# Fitting a minibinder to an SgcJ/EcaC family oxidoreductase

An exposed tryptophan sat in the middle of this site, on a strand between an arginine-bearing loop and a helix rich in small residues. The target was an SgcJ/EcaC family oxidoreductase from Inquilinus, possibly one domain of it, and the binder was a 76-residue helical miniprotein.

Target sequence: MSDAAPHPEALFERYQARWQAGDMPGWAELFTEDADFVIWRGLWWKGRGEILAGHQAVDAFIRGQFAAYRVEPLRIRSLTPAVAVAHAAWRWPGFREDAQAPAEDRTGLVSMVLSRDDGWRISASHNTRTA

Starting binder: MSRNERLFYAIMVLIQEAKEDPELSELVKTPEQRVKFFKYFFEAVKNGEDGKEAFIELAKKSKEPEVRELGEELES

This is the structural model for those sequences.
């Protein structure tokens, strides 16, 4: 069950919790219906449906390693009472690409435009990997 | 990029290109079909299954040089 967040900080708490639970549908509800999501390498998912499908497609790659994912807002800046820009760091310690692969610590940054209607949602996101 | 990241990227590019290809667009029309397309090719390439050859053919025709390079590497 998902709903819009009462404030931007709650959005990041839900973002992390739903990722950690592997709840991609609930995670995707944090986006506006028409949201843009650009991933590293410039791939561009247009709308909540594509954002969800893109993240569900990679479950063979993730192989159930959802619980270790972390996201931390670094800065949230209000532009208007209803619009904010946020930058957050994500981390994935101990990620294994395959069962036989060594564990690695993956990191990245995501920049977001947040908007408020009945609550806060992500209306644009640009994700990049830093390591 | 890691080996799986290259494959991930390549298949996502192929999905976007397939949306614009009249012969393939029906296979990637819905979000569910795009997930199915991705999982099919990702597993086929990783496991050396029948779909690997079809992936290679698509990758070698891609507009993206990095995707074409992966296709040629997998063929040889």
């Amino acid at each position: 069950m998902s709903d819009a967040a009462p404030h931007p900080e709650a959005l990041f708490e839900r973002y992390q919790a739903r990722w950690q639970a592997g709840d991609m549908p609930g995670w995707a509800e944090l986006f506006t219906e028409d949201a843009d999501f650009v991933i590293w390498r410039g791939l561009w998912w247009k709308g909540r449906g594509e954002i969800l499908a893109g993240h569900q497609a990679v479950d063979a790659f993730i192989r159930g390693q959802f619980a270790a994912y972390r996201v931390e807002p670094l800065r949230i800046r209000s532009l208007t009472p209803a619009v904010a820009v946020a930058h957050a760091a994500w981390r994935w310690p101990g990620f294994r690409e395959d069962a036989q692969a060594p564990a690695e610590d993956r990191t990245g940054l995501v920049s977001m435009v947040l908007s408020r209607d009945d609550g806060w949602r992500i209306s644009a996101s640009h994700n990049t990997r830093t390591a | 990029m890691s080996r799986n990241e290259r494959l991930f990227y390549a298949i996502m590019v192929l999905i976007q290109e397939a949306k614009e290809d009249p012969e393939l667009s029906e296979l990637v029309k819905t979000p569910e079909q795009r997930v199915k397309f991705f999982k099919y090719f990702f597993e086929a390439v990783k496991n050396g299954e029948d779909g690997k050859e079809a992936f290679i053919e698509l990758a070698k025709k891609s507009k993206e040089p990095e995707v074409r390079e992966l296709g040629e590497e997998l063929e040889s």

All structures and outcomes here came from computation, and none was measured experimentally. Each mutant was built on and compared with the reference, meaning the best design up to that point. Replacements always refer to the binder.

## 1. V35→I + F42→Q

In the binder's second helix, V35 rested on target A53 and A57, and F42 on target A60 and F61. According to the prediction, the pair made the binder much worse at holding the target. No reliable pose emerged. Trading a ring for a polar amide may have cost hydrophobic contact, but the replacements were not separated.

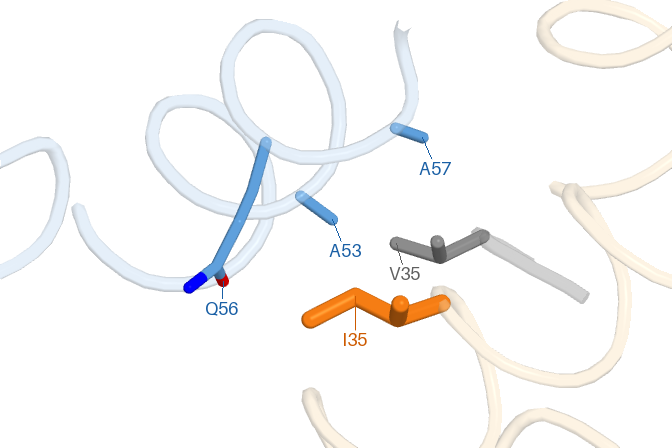
V35→I beside target A53, Q56 and A57, with the old side chain gray, the new one orange and target residues blue. Here and below, any dashes link polar atoms that lie close in one sampled model; the description keeps to bonds found in a majority of the models.

## 2. S2→Q + E66→K

Near the binder's N-terminus, S2 hydrogen-bonded to target E97, while E66 in the fourth helix formed a salt bridge with target R41. The model indicated impaired binding, without a trustworthy pose. Lysine could have repelled the arginine, though either replacement might have been responsible.

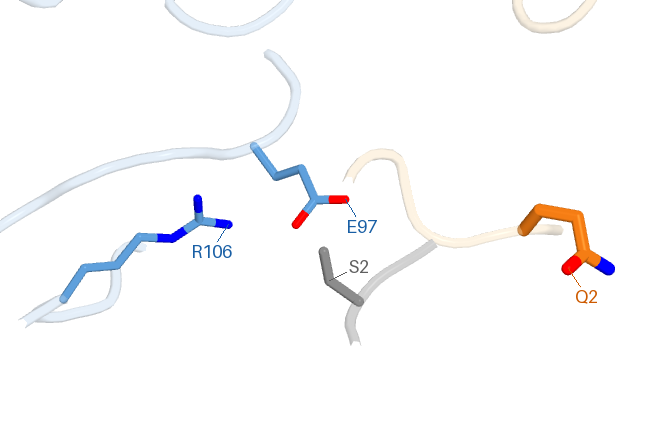
S2→Q laid onto the earlier pose, with target E97 and R106.

## 3. Y9→D

Y9, in the first helix, lay against target R41 and L43. If tested, this mutant was expected to finish behind the reference. Its placement was uncertain, so the contacts offered no explanation.

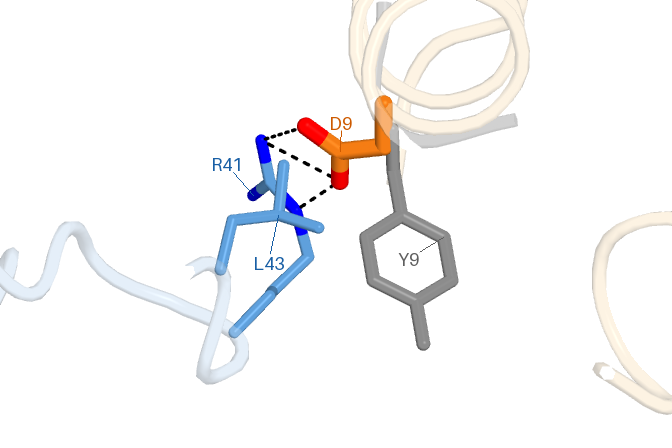
Y9→D with target R41 and L43.

## 4. R34→M

R34, in the second helix, only grazed target E50. In this mutant, the predicted hold on the target was stronger. Methionine settled against target E50 and A53, while binder K19 and P31 gained packing on target E50 and G49. A flexible nonpolar chain probably suited this helix surface better than a charged one. The mutant became the reference.

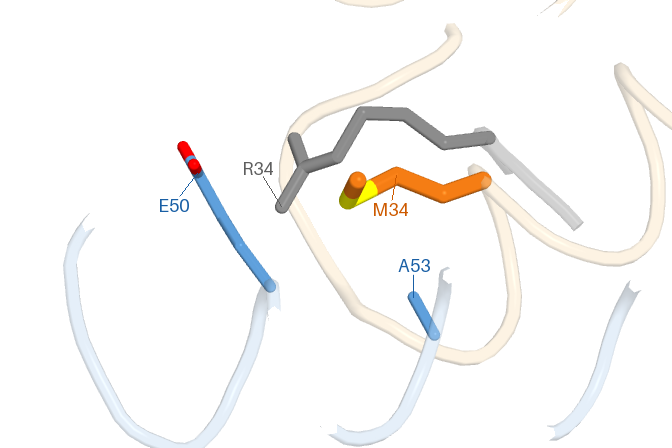
R34→M with target E50 and A53.

## 5. Y9→D + E26→D

Y9 had leaned on target R41 and L43, whereas E26, in a loop, made no lasting target contact. The prediction had this pair making the binder better at holding the target. The pose shifted, and both D9 and binder E5 formed salt bridges with target R41. D26 stayed clear of the target.

The charge pairing was a plausible cause, but Y9→D alone had fared worse earlier. Its value may therefore have depended on M34, D26 or both. Both replacements were carried forward.

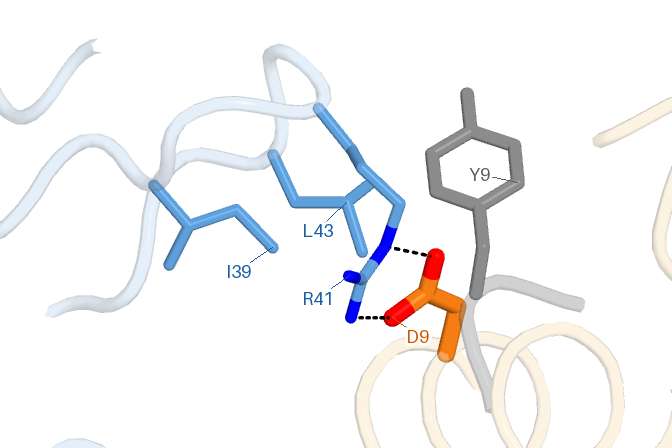
Y9→D with target I39, R41 and L43.

## 6. D9→I

D9 touched target R41 and L43 and paired with the arginine's charge. The model returned impaired binding for isoleucine. It contacted target W40, R41 and L43, but the binder moved, and neither position 9 nor E5 bridged to R41. Added hydrophobic contact apparently could not make up for that.

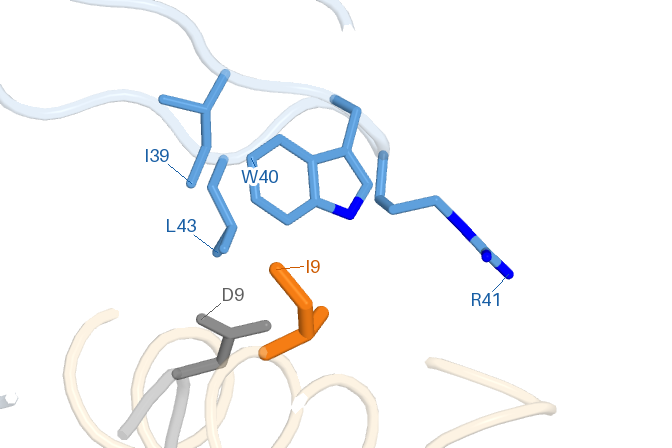
D9→I with target I39, W40, R41 and L43.

## 7. M34→Q

M34 now sat against target G49 and E50. In a test, this mutant was predicted to fall far behind the reference. Glutamine merely brushed target E50 and A53, and the pose changed. Since it is close to methionine in size, its polarity was the likelier problem.

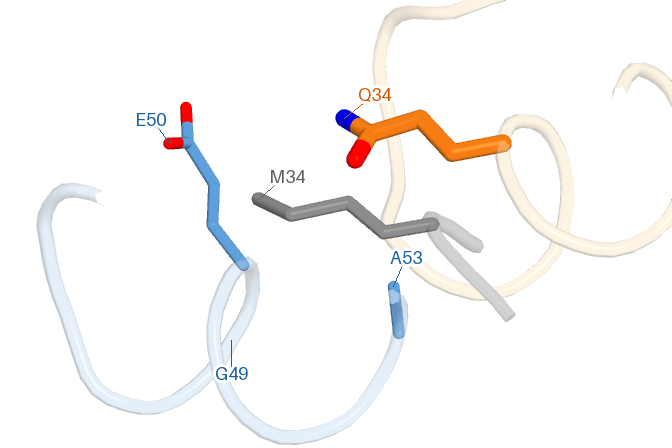
M34→Q with target G49, E50 and A53.

## 8. M12→L

M12 reached from the first helix to target W45, E50, A53 and G54. With leucine, the computed hold was much weaker, and no dependable pose was found. The shorter, branched chain may have failed to span the gap between the target's strand and helix.

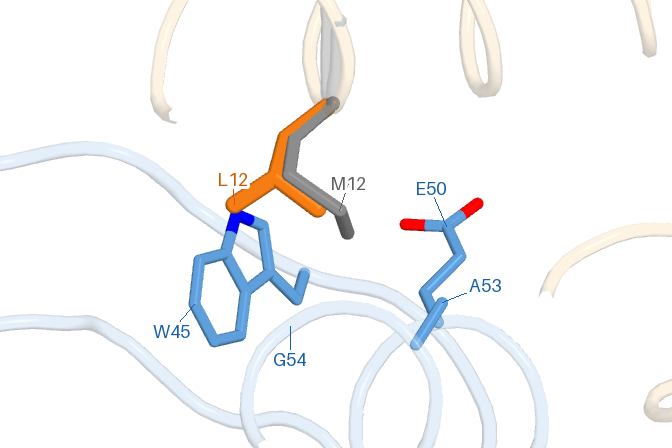
M12→L laid onto the earlier pose, with target W45, E50, A53 and G54.

## 9. Q16→Y

Q16, in the first helix, hydrogen-bonded to target E50 and the backbone of target W44. According to the prediction, tyrosine left the binder far worse at holding the target. It kept the backbone bond and added one to target W45, but lost the bond to E50. Binder M12 also slipped off target E50 and A53, suggesting that the ring disturbed the neighbouring fit.

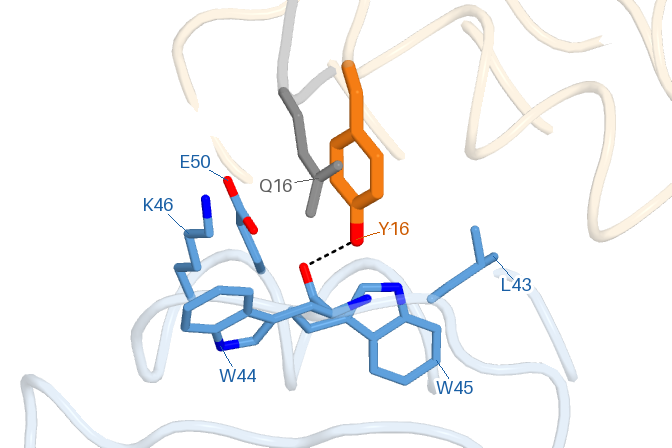
Q16→Y with target L43, W44, W45, K46 and E50.

## 10. I15→F + F38→W

I15, in the first helix, hardly reached target E50 and A53, while F38, in the second, lay on target V58. The model gave severely impaired binding. F15 found no stable contact, W38 met target W45, G54 and A57, and the shifted binder lost the salt bridge from E5 to target R41. The combined bulk may have been excessive, though neither ring was tried alone.

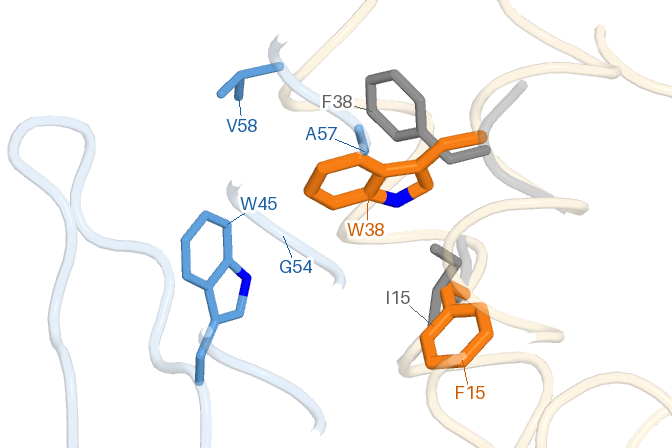
I15→F + F38→W with target W45, G54, A57 and V58, the old binder laid onto the new pose.

## 11. D9→F + M12→L

D9 contacted target R41 and L43, and M12 covered target W45, E50, A53 and G54. If tested, the pair was expected to trail the reference badly. In an altered pose, F9 touched the same residues without a salt bridge, and L12 reached only target L43 and W45. Leucine had already fared poorly alone, so the share due to F9 was unclear.

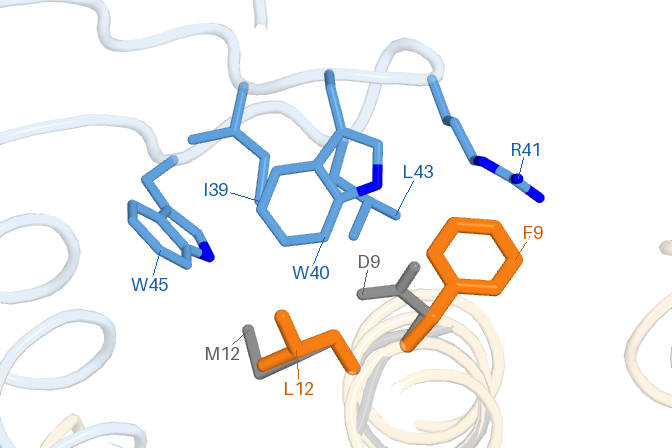
D9→F + M12→L with target I39, W40, R41, L43 and W45, the old binder laid onto the new pose.

## 12. M12→F

M12 again started out against target W45, E50, A53 and G54. In this mutant, the predicted hold was much stronger. Phenylalanine spanned target L43, W45, A53 and G54, and binder F8 gained contact with target L43 and A57. Glycine and alanine leave room on a helix surface, and a flat ring probably filled that hollow beside the tryptophan. This became the reference.

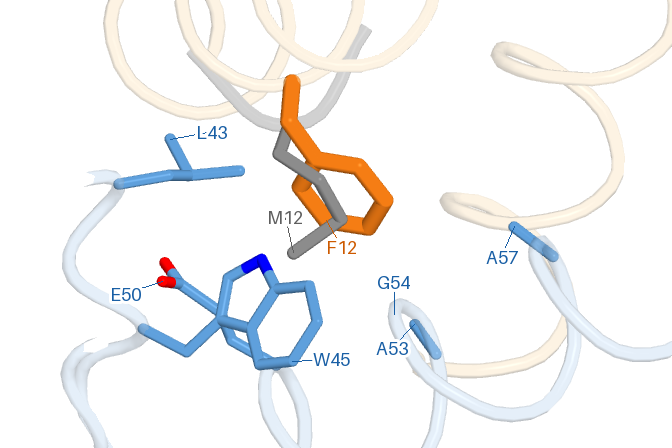
M12→F with target L43, W45, E50, A53, G54 and A57.

## 13. M1→T

The binder's terminal M1 leaned on target R41. By the prediction, threonine made the binder about equally good at holding the target. It kept that contact, which suggested little need for methionine itself. The reference stayed unchanged.

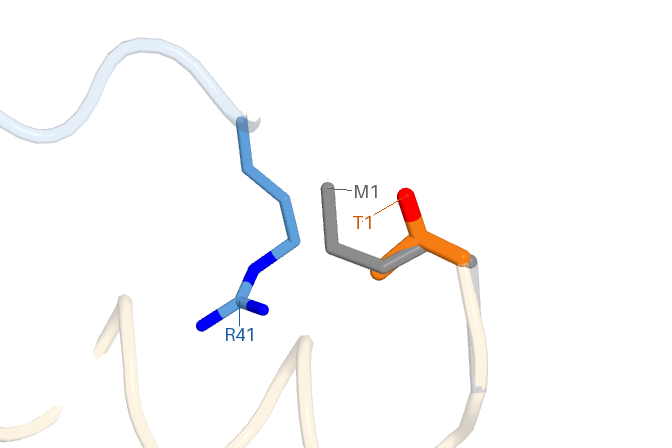
M1→T with target R41.

## 14. E5→M

E5, in the first helix, lay against target W40 and R41 and bridged to target R41 and R106, despite the like charge of target E97 nearby. The model reported greatly impaired binding for methionine. It touched W40, R41 and E97 but could form no salt bridge. The attraction to arginine had apparently outweighed any repulsion.

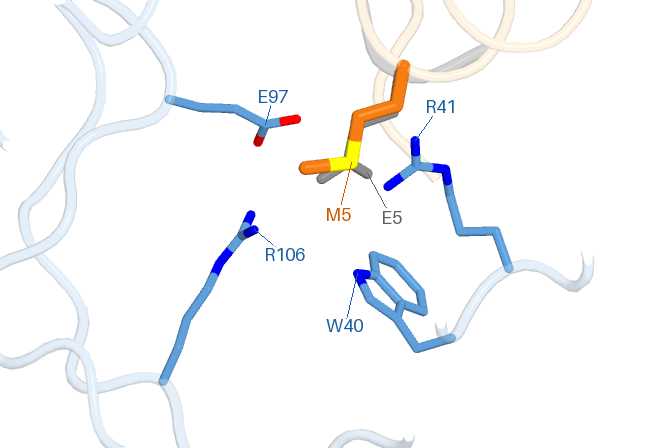
E5→M with target W40, R41, E97 and R106.

## 15. E5→D

E5 paired with both target arginines, R41 and R106. In a test, the shorter acid was expected to finish roughly level with the reference. Aspartate kept the bridge to R41 but lost R106 and the contact with target W40, pointing to R41 as the more important partner. E5 was retained.

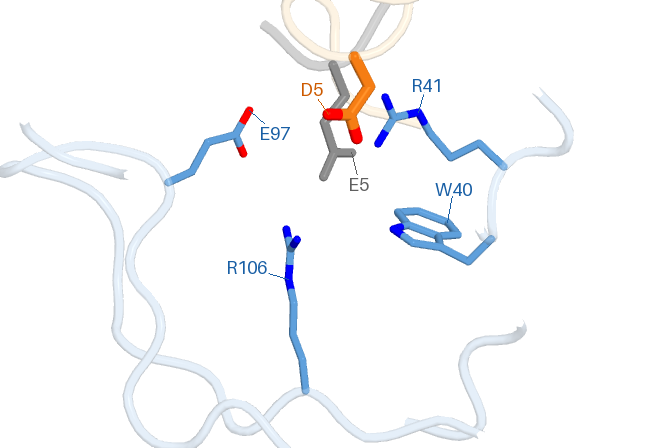
E5→D with target W40, R41, E97 and R106.

## 16. E5→A + F12→N

E5 engaged target W40, R41 and R106, and F12 covered target L43, W45, A53 and G54. In this mutant, the modelled hold was far weaker, with no credible pose. Losing the charge and losing the ring probably both hurt, but their effects could not be separated.

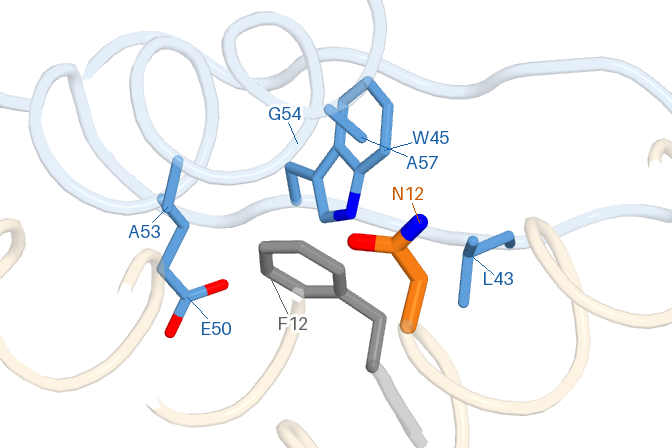
F12→N with target L43, W45, E50, A53, G54 and A57.

## 17. D9→W

D9 lay on target L43 and bridged to target R41. According to the prediction, tryptophan made the binder much worse at holding the target. It touched both residues, but the bridges to R41 from position 9 and binder E5 disappeared. As with isoleucine, the replacement seemed to disrupt a cluster of charges.

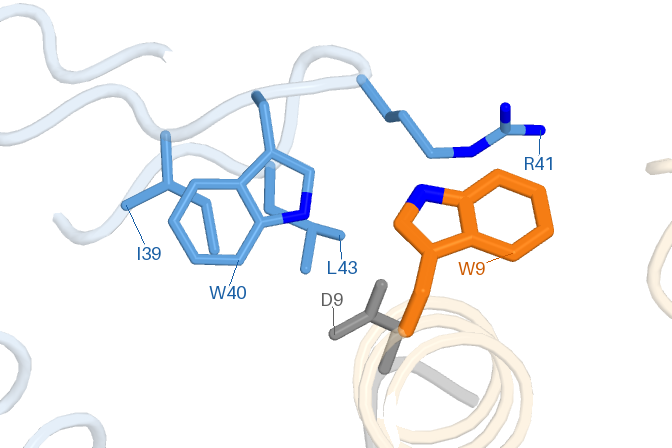
D9→W with target I39, W40, R41 and L43.

## 18. F12→I

F12 stretched across target L43, W45, A53 and G54. The model showed sharply impaired binding for isoleucine, which reached only L43. Together with the leucine result, this suggested that the position needed reach and shape as well as hydrophobicity.

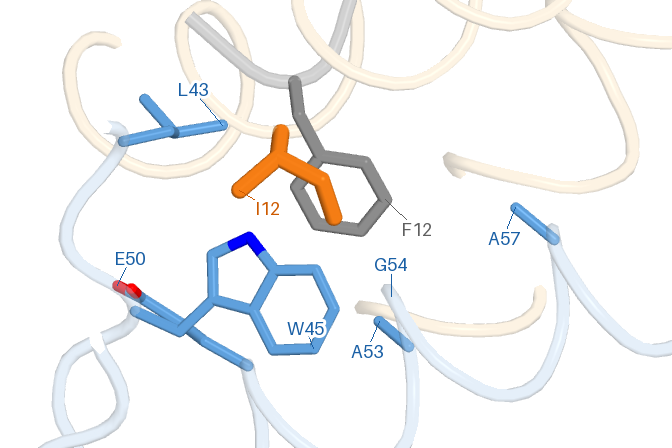
F12→I with target L43, W45, E50, A53, G54 and A57.

## 19. E5→I

E5 rested on target W40 and R41 and paired with target R41 and R106. If tested, this mutant was predicted to land far behind the reference. Isoleucine scarcely met W40 and R41, and the binder moved. A new salt bridge from binder R6 to target E104 apparently did not compensate for the missing acid.

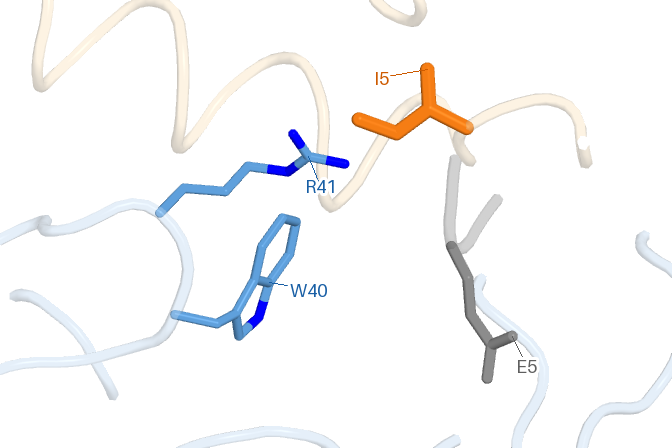
E5→I with target W40 and R41, the old binder laid onto the new pose.

## The best design and what the target wanted

Mutant 12 was the overall best, carrying Y9→D + M12→F + E26→D + R34→M. It was predicted to bind far better than the starting design, with a confidently modelled interface.

Final binder: MSRNERLFDAIFVLIQEAKEDPELSDLVKTPEQMVKFFKYFFEAVKNGEDGKEAFIELAKKSKEPEVRELGEELES

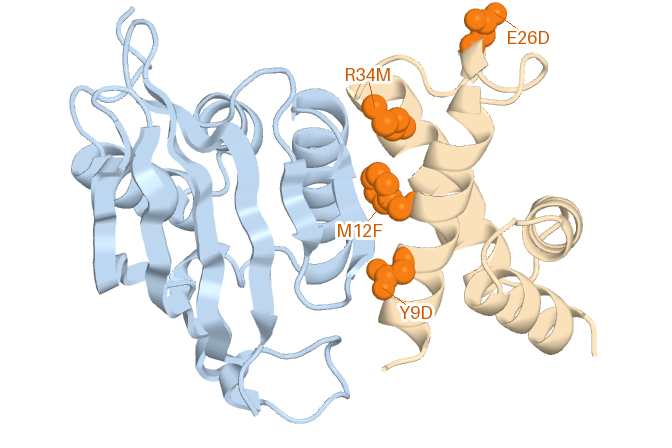
The final complex, with the target pale blue, the binder pale orange and side chains that differ from the start as orange spheres.

The predictions favored an aromatic ring at binder position 12, lying between target L43 and W45 on the strand and A53 and G54 on the helix. They also favored acids facing target R41: glutamate or aspartate at position 5 and, once M34 and D26 were present, aspartate at position 9. Along the target helix, methionine was preferred at position 34, and glutamine beat tyrosine at position 16, where it linked target E50 and the W44 backbone.

Binder F8, F38 and F42 lined the hydrophobic surface around target A57, V58 and F61, and K19 paired with target E50, though none was varied alone. Position 1 tolerated threonine.

In this final arrangement, the predictions argued against branched aliphatic residues at position 12, nonpolar residues at 5 or 9, polar or charged residues at 34, and enlarging 15 and 38 together.